Target, DUF5666 domain-containing protein from Deinococcus: MLCAALLALSPVAQASTPQPITLKLLREGVLLSGTLKLSRSDELLGVWSSAGRARLMRCEPRCKVVSSLPVPGTLTVGPDARARVVLGGTFKVGQRVGLVFRLKNSQILSVQAVVTR

Starting nanobody, numbered sequentially along the chain: QVQLQESGGGLVQPGGSLRLSCAASGSISRIVVVGWYRQAPGKQREQVATILNGGETDYADSVKGRFTISRDNAKNTVYLQMNSLKPEDTAVYYCNAAYFPNSYDPSESWGQGTQVTVSS

Predicted structure:
């Protein structure tokens, strides 16, 4: 029955070695920081932790909640980026947080991220 | 922690219909998204449709208007209604669930697959 686990490991649009995703601590949540790199252009439809769904934002310079974020090969998110992803809740520096990324065309992406200052 | 069992595949003529089922068991309250994927011989696995706990759906362009993903929470089952089937829909169809067994680990479960063959 080892073969069933191997099928779950089939490669899909998993990108090369992107920067690690980290979570910058906020007063009432965390802000995703890093770069999502995909082998093809795609669209980020949502991000979840065990605590719930993140808000996706486009900031120019005022931030608006959006339903999706384009990933034209790469998407940079963070405090200095025009694209932002915010998870609400209570977090601590050093905490590991599981994340699920729902993409339009690529298989679901699951990662761990660490909370930082 | 989440087990998935697909059923409903088979042989069907072009233009016909099938309904695939993906029954989930285990830690099902922790599932955030369920997806149907398919793989034809010699091709890469592709995403067909996804559904969230809240019912929001998304479809590959090649199946929009013909396939419908839905969820029956009482039965913990996700369905893929496939109408107007074409020979190019021939593939093994897989169910996938993404979930959080705990606060720090994401996890995925795959079903074993069910064969759909569309042929005269």
């Amino acid at each position: 029955m080892l073969c069933a686990a191997l099928l779950a490991l089939s490669p899909v649009a998993q990108a090369s070695t992107p920067q690690p995703i980290t979570l910058k601590l906020l007063r009432e949540g965390v802000l995703l920081s890093g770069t999502l790199k995909l082998s093809r252009s795609d669209e980020l439809l949502g991000v979840w932790s065990s605590a719930g769904r993140a808000r996706l934002m486009r900031c120019e310079p005022r931030c608006k909640v959006v339903s999706s974020l384009p990933v034209p090969g790469t998407l940079t998110v963070g405090p200095d980026a025009r694209a932002r992803v915010v998870l609400g809740g209570t977090f601590k520096v050093g905490q590991r947080v599981g994340l699920v990324f729902r993409l339009k065309n690529s298989q679901i992406l699951s990662v761990q991220a660490v909370v930082t200052r | 922690q989440v087990q998935l069992q697909e059923s409903g595949g088979g042989l069907v003529q072009p233009g016909g219909s099938l309904r695939l089922s993906c029954a989930a068991s285990g830690s099902i309250s922790r599932i955030v998204v369920v997806g149907w994927y398919r793989q034809a011989p010699g091709k890469q696995r592709e995403q067909v449709a996804t559904i969230l706990n809240g019912g929001e759906t998304d479809y590959a362009d090649s199946v929009k208007g013909r396939f419908t993903i839905s969820r029956d929470n009482a039965k913990n089952t996700v369905y893929l209604q496939m109408n107007s089937l074409k020979p190019e829909d021939t593939a093994v169809y897989y169910c996938n669930a993404a979930y959080f067994p705990n606060s720090y680990d994401p996890s995925e479960s795959w079903g074993q697959g069910t064969q759909v063959t569309v042929s005269s």

Everything below, structures and outcomes alike, was computed; no binding was measured in an assay.

## L52F, S103Q and Y104V

Engagement of the target by the L52F, S103Q, Y104V variant was predicted to wane, so the starting design remained the reference. Leu52, in CDR2, had lain against the target's Trp48 and Arg102; Phe52 covered Leu45, Trp48 and Arg53 instead. In CDR3, Ser103 had only grazed the target, whereas Gln103 touched Ser50 and paired backbone to backbone with Gly98. Tyr104 had made that same pairing, and Val104 lost it while still resting on Arg96. The contacts were largely exchanged rather than removed, and they don't show which mutation was responsible.

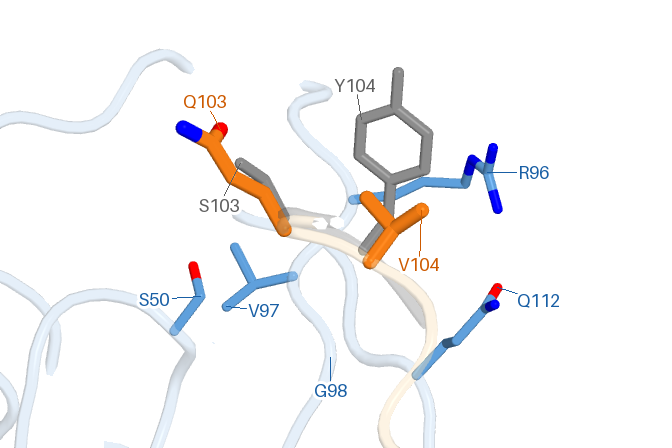
S103Q and Y104V, with the old side chains in gray, the new ones in orange and target residues Ser50, Arg96, Val97, Gly98 and Gln112 in blue. Dashes in these pictures mark polar contacts in a single prediction; the description keeps to bonds found in a majority of the models.

## T50Q, N102G and S103Y

Introduced into the reference, T50Q, N102G and S103Y together produced a large predicted loss in binding to the target, and none was kept. Thr50 in CDR2 had hydrogen-bonded to the target's Arg102; Gln50 kept that bond and added contact with Trp48. In CDR3, Asn102 had brushed Ser50 and Gly102 touched nothing lasting, while Tyr103 gained a hydrogen bond from its backbone to Ser50. The whole binder also settled differently, and Val33 moved off Ile108. Perhaps the bulkier side chains at 50 and 103 fitted poorly, but the three changes can't be separated.

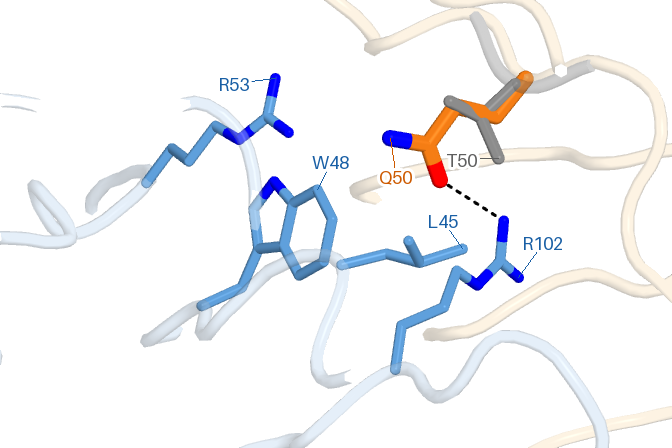
T50Q, with the old binder laid onto the new pose and target residues Leu45, Trp48, Arg53 and Arg102 drawn.

## T50V, D58F and Y104W

Judged against the reference, T50V, D58F and Y104W conferred much weaker predicted binding to the target, and the reference stood. Val50 still touched Arg102 but couldn't hydrogen-bond to it through its side chain as Thr50 had. Asp58, also in CDR2, had formed a salt bridge with the target's Lys104; Phe58 lay on Arg102 instead. In CDR3, Trp104 stayed against Arg96 but lost both backbone hydrogen bonds, to Gly98 and Gln112. Swapping an acid for a neutral ring beside a basic surface probably contributed, though no single mutation was isolated.

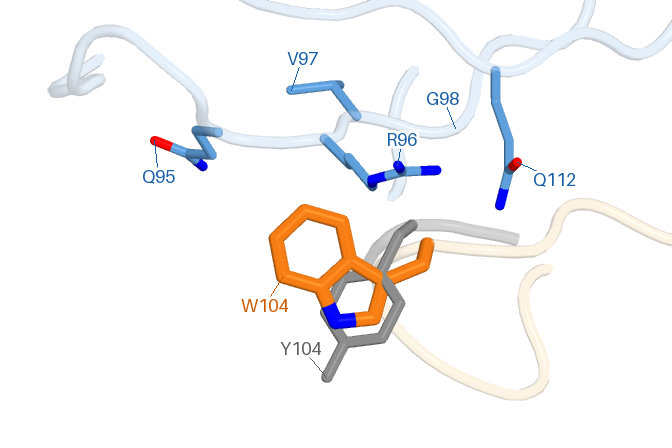
Y104W, with target residues Gln95, Arg96, Val97, Gly98 and Gln112 drawn.

## Y104V

Once the Y104V variant is considered alone, binding of the nanobody to the target is expected to stay about level with the reference, which was left unchanged. Tyr104 had touched the target's Arg96 and hydrogen-bonded through its backbone to Gly98 and Gln112. Val104 did all of this too. Nearby, Pro106 let go of Val111 and Glu108 lost its hydrogen bond to Ser110, apparently at little cost. The likely reading is that position 104 serves mainly through its backbone, which a smaller side chain leaves available.

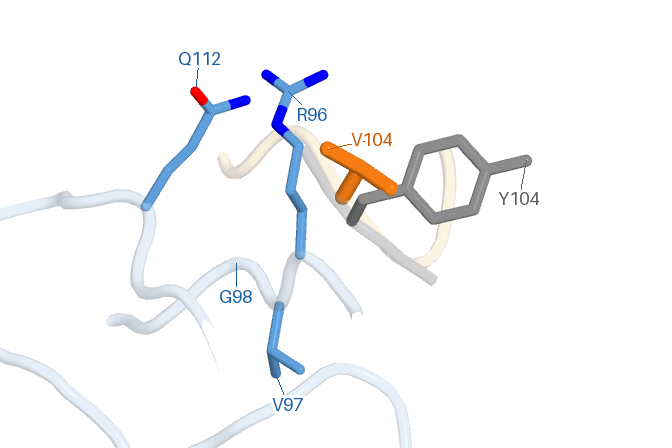
Y104V, with target residues Arg96, Val97, Gly98 and Gln112 drawn.

## E56D

Engagement of the target by the E56D variant was predicted to intensify, and Asp56 was carried forward in a new reference. Glu56, in CDR2, had formed salt bridges with both Arg53 and Arg102 of the target. The shorter Asp56 kept only the one with Arg102, and its backbone added a hydrogen bond to the same residue. Ala98 lost its contact with Ile108. Asp preserves the negative charge that suits an arginine, but the contacts don't explain why it should do better than Glu after giving up Arg53.

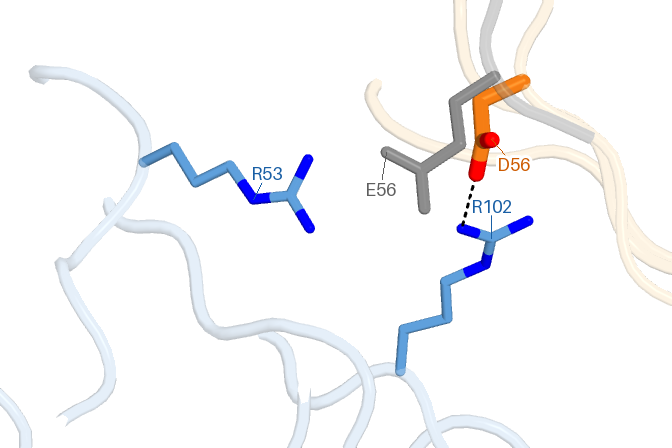
E56D, with target residues Arg53 and Arg102 drawn.

## F100Y

Introduced into the reference, F100Y produced a large predicted loss in binding to the target, and Phe100 was retained. This CDR3 residue had nestled among the target's Trp48, Ser49, Ser50, Gly98, Leu99 and Val100. Tyr100 held on to Ser49, Ser50, Gly98 and Val100, and its side chain hydrogen-bonded to the backbones of Trp48 and Gly98. Even so, Tyr104 came away from Arg96, and the backbone bond from Asp56 to Arg102 vanished. The two new hydrogen bonds evidently didn't compensate; a polar hydroxyl is probably unwelcome in this largely nonpolar contact.

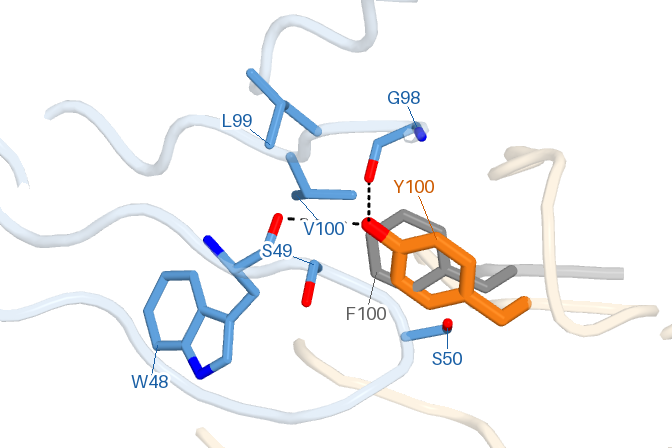
F100Y, with target residues Trp48, Ser49, Ser50, Gly98, Leu99 and Val100 drawn.

## V33L, F100N and Y104L

Judged against the reference, V33L, F100N and Y104L conferred far weaker predicted binding to the target, so the reference was unchanged. Val33, in CDR1, had sat on the target's Ile108, Phe100 had filled its nonpolar contact, and Tyr104 had held Arg96, Gly98 and Gln112. For the variant, the model settled on no trustworthy arrangement, so its new contacts can't be read. Replacing the Phe100 ring with a small polar amide is a plausible cause, but the other two mutations came with it.

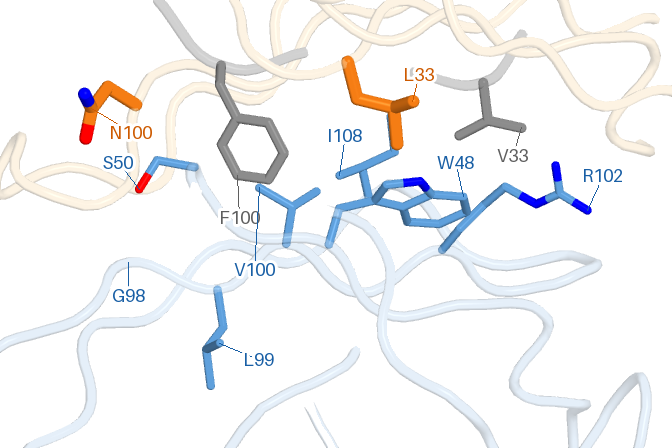
F100N and V33L, with target residues Trp48, Ser50, Gly98, Leu99, Val100, Arg102 and Ile108 drawn.

## A98R

Once the A98R variant is considered, binding of the nanobody to the target is expected to fall far below the reference, and Ala98 stayed. Ala98, in CDR3, had touched only the target's Val100. Arg98 reached further: its side chain lay on Ile108 and hydrogen-bonded to that residue's backbone and to Ser110. In exchange, framework Tyr37 lost its contacts with Gln107 and Ile108, and Asp56 lost its backbone bond to Arg102, though it gained a salt bridge with Arg53. A large charged side chain in place of a tiny one probably disturbed its neighbors more than its own bonds repaid.

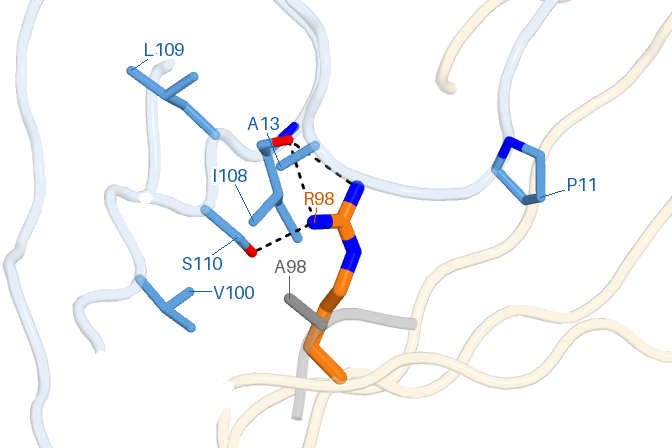
A98R, with target residues Pro11, Ala13, Val100, Ile108, Leu109 and Ser110 drawn.

## L52W, A98R and Y104A

Engagement of the target by the L52W, A98R, Y104A variant was predicted to intensify, and all three mutations entered the reference. Leu52 had met Trp48 and Arg102; Trp52 covered those and also Val100 and Ile108. Arg98 made the same bonds to Ile108 and Ser110 as it had alone, and Ala104 preserved every contact of Tyr104. The binder shifted, Asp56 regained Arg53, and Asp58 formed a salt bridge with Arg102. The broad Trp52 ring probably helped by covering more nonpolar surface, but whether it or Y104A made Arg98 tolerable wasn't tested.

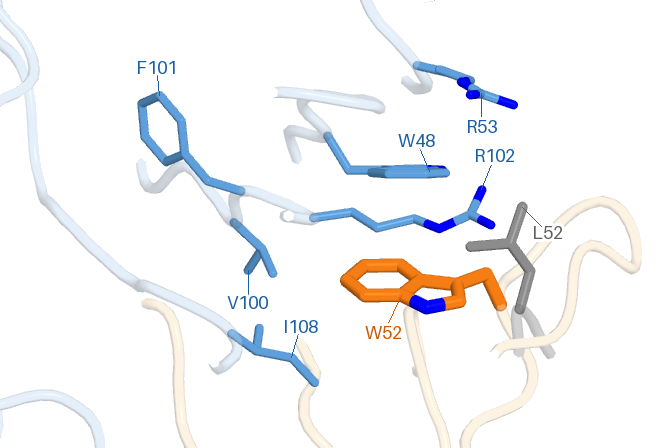
L52W, with target residues Trp48, Arg53, Val100, Phe101, Arg102 and Ile108 drawn.

## W52F, S103P and A104S

Introduced into the reference, W52F, S103P and A104S produced a predicted loss in binding to the target, and none was adopted. Phe52 still lay on Trp48, Arg102 and Ile108 but no longer reached Val100. Ser103 had paired with Gly98 through its backbone, and Pro103 touched nothing lasting. Ser104 also lost its backbone pairing with Gly98, keeping Arg96 and a hydrogen bond to Gln112. As the binder shifted, Asp56 lost its salt bridge with Arg102. The smaller ring at 52 may have contributed, alongside the other two changes.

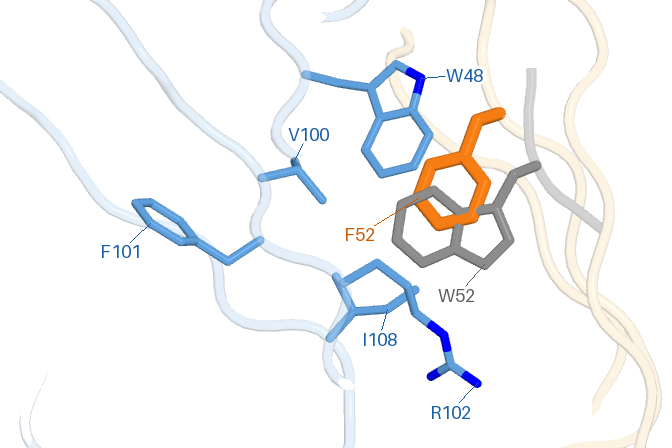
W52F, with target residues Trp48, Val100, Phe101, Arg102 and Ile108 drawn.

## D56Q, R98K and P106R

Judged against the reference, D56Q, R98K and P106R conferred much weaker predicted binding to the target, and the reference was kept. Asp56 had formed salt bridges with Arg53 and Arg102; the uncharged Gln56 only touched Trp48. Lys98 stayed against Ile108 but lost Arg98's hydrogen bonds to Ile108 and Ser110. Pro106, in CDR3, had rested on Ser110, while Arg106 found no lasting partner. The loss of charge pairing with the target's arginines is a likely factor, though its share can't be separated from the rest.

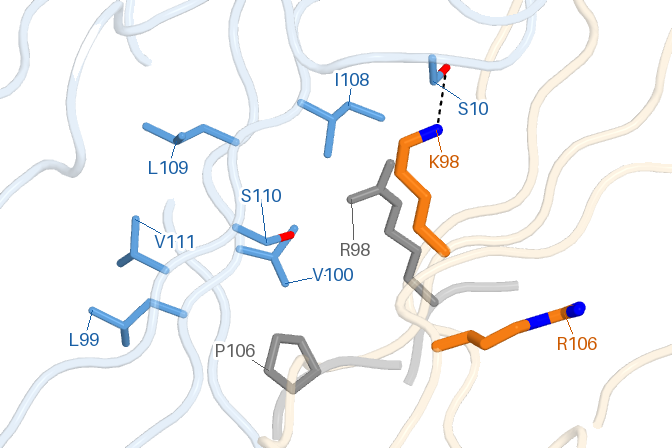
R98K and P106R, with target residues Ser10, Leu99, Val100, Ile108, Leu109, Ser110 and Val111 drawn.

## G54N, S103P and P106I

Once the G54N, S103P, P106I variant is considered, binding of the nanobody to the target is expected to increase relative to the reference, and all three mutations were carried forward. Gly54, in CDR2, had touched nothing; Asn54 brushed Trp48 and Arg53, and neighboring Asn53 gained a hydrogen bond to Trp48. Pro103 this time kept the backbone pairing with Gly98. Pro106 had met only Ser110, whereas Ile106 also covered Gly98 and Val100. The added nonpolar contact from Ile106 is a reasonable explanation, but the three mutations were never separated.

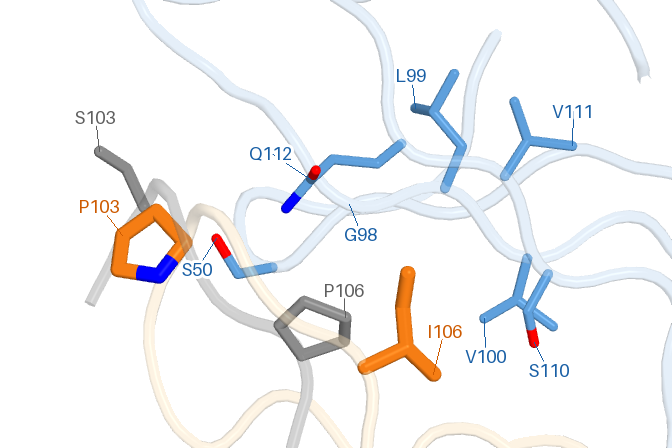
P106I and S103P, with target residues Ser50, Gly98, Leu99, Val100, Ser110, Val111 and Gln112 drawn.

## D56G, F100L and E108L

Engagement of the target by the D56G, F100L, E108L variant was predicted to persist almost unchanged, so the reference stayed. Gly56 merely brushed Arg102, without the salt bridge of Asp56. Leu100 held Ser49 and Ser50 but gave up Trp48, Gly98 and Val100. Glu108, in CDR3, had skimmed Ala13, and Leu108 touched nothing lasting. Elsewhere, Asn54 met Trp48 and Arg98 met Val100. Those gains may have offset the losses, and Leu100 at least remained nonpolar.

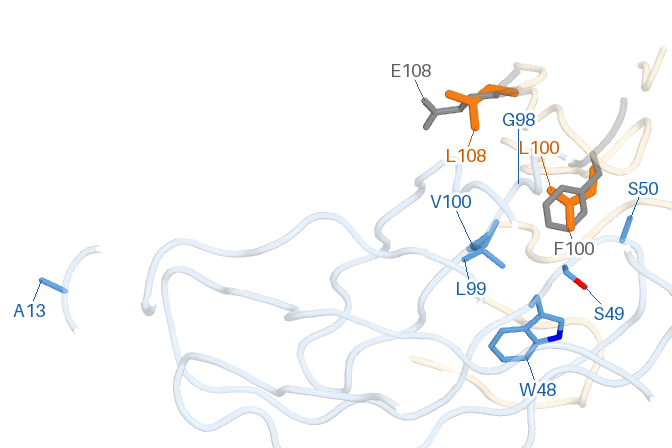
F100L and E108L, with target residues Ala13, Trp48, Ser49, Ser50, Gly98, Leu99 and Val100 drawn.

## V33A

Introduced into the reference, V33A produced essentially no net change in predicted binding to the target, and Val33 was retained. Val33 had rested on the target's Ile108, a contact that the smaller Ala33 lost. Trp52 and Arg98 also covered Ile108 in the reference, which probably made the CDR1 contribution there dispensable.

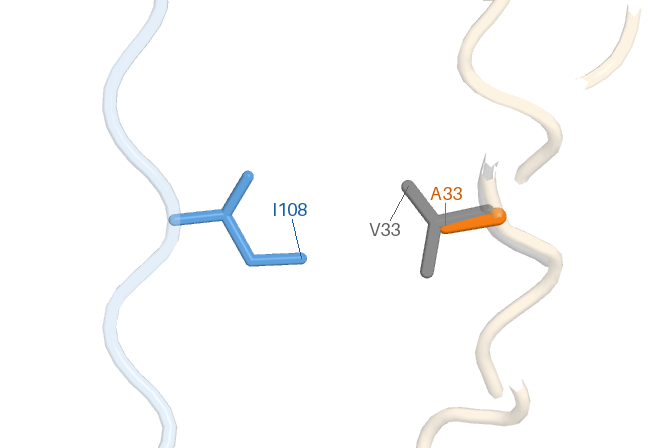
V33A, with target residue Ile108 drawn.

## T50L, D56F and D58P

Judged against the reference, T50L, D56F and D58P conferred far weaker predicted binding to the target, and all were dropped. Leu50 gained firmer contact with Ile108, and Phe56 lay across Arg53 and Arg102. But Asp56 and Asp58 had each formed a salt bridge with Arg102, and neither Phe56 nor Pro58 could. Removing two negative charges facing an arginine probably outweighed the added nonpolar contact, though T50L may have played a part.

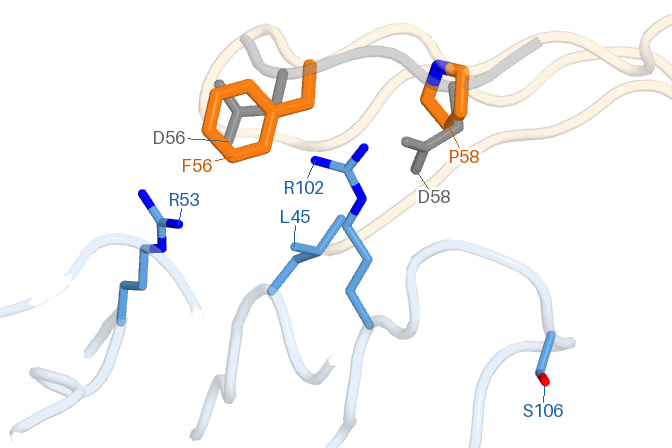
D56F and D58P, with target residues Leu45, Arg53, Arg102 and Ser106 drawn.

## W52Q, D56Q and F100T

Once the W52Q, D56Q, F100T variant is considered, binding of the nanobody to the target is expected to drop far below the reference, which was unchanged. Trp52 had spanned Trp48, Val100, Arg102 and Ile108, Asp56 had paired with Arg102, and Phe100 had filled its nonpolar contact. The model found no reliable placement for the variant, so no replacement contacts can be described. Losing two aromatic rings at once is a likely cause, with the lost charge a possible addition.

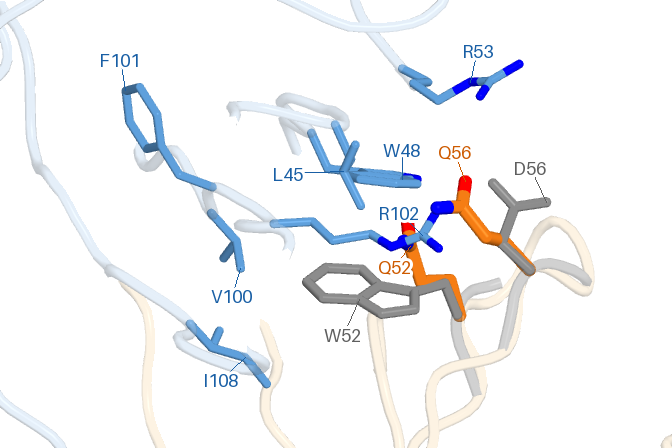
W52Q and D56Q, with the variant laid onto the earlier design's pose and target residues Leu45, Trp48, Arg53, Val100, Phe101, Arg102 and Ile108 drawn.

## N54D, D56N and E108R

Engagement of the target by the N54D, D56N, E108R variant was predicted to persist at about the same level, and the reference stood. Asp54 touched Trp48 and formed a salt bridge with Arg53. Asn56 still lay on Arg102 but, being uncharged, lost the salt bridge there. Arg108 made no lasting contact. In effect, one acid moved from position 56 to 54, and the new charge pair may have made up for the old one.

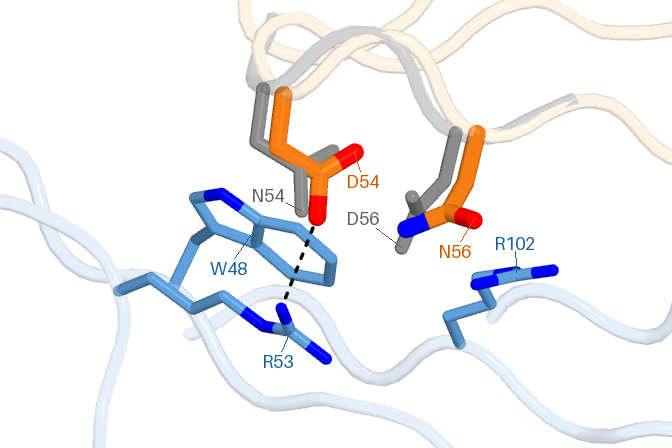
D56N and N54D, with target residues Trp48, Arg53 and Arg102 drawn.

## The best design and what this target wants

The best predicted design was the reference established by G54N, S103P and P106I, which also carried E56D, L52W, A98R and Y104A. Its predicted gain over the starting nanobody was large: QVQLQESGGGLVQPGGSLRLSCAASGSISRIVVVGWYRQAPGKQREQVATIWNNGDTDYADSVKGRFTISRDNAKNTVYLQMNSLKPEDTAVYYCNARYFPNPADISESWGQGTQVTVSS

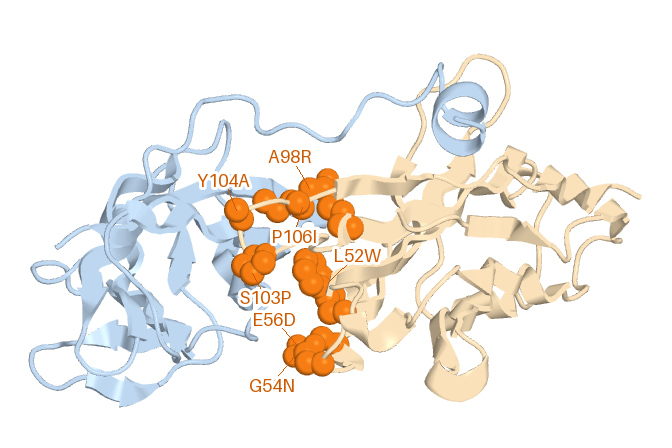
The whole final complex, with the target in pale blue, the binder in pale orange and the side chains that differ from the start as orange spheres.

The predictions favor a nonpolar core flanked by negative charge. Position 100 carries much of that core: Phe suited Trp48, Gly98 and Val100, Tyr alone was costly, and Asn and Thr appeared only in variants that fared badly. Leu was tolerated in company. Position 52 seems to want a broad aromatic, since Trp came with a gain and Phe and Gln with losses, always alongside other mutations. Ile106 looks useful for the same nonpolar surface, whereas Arg106 arrived in a poor variant.

Around Arg53 and Arg102, acids are the natural partners. Asp56 improved on Glu56 by itself, yet Gly56 and Asn56 were tolerated in combinations, so its charge isn't strictly required. Both variants that replaced Asp58 fared much worse, which argues for caution there. All three that replaced Thr50 did too, though its role was never isolated.

At 104, the backbone bonds to Gly98 and Gln112 appear to matter more than a large side chain. Arg98 depends on its surroundings: harmful alone, it was part of a gain beside Trp52 and Ala104. Pro103 likewise appeared in both a weaker and a stronger variant. Val33 can shrink to Ala, and position 108 seems permissive. The main things to avoid are polar groups at 100, lost aromatic cover at 52, and stripping several acids from the arginine-facing side at once.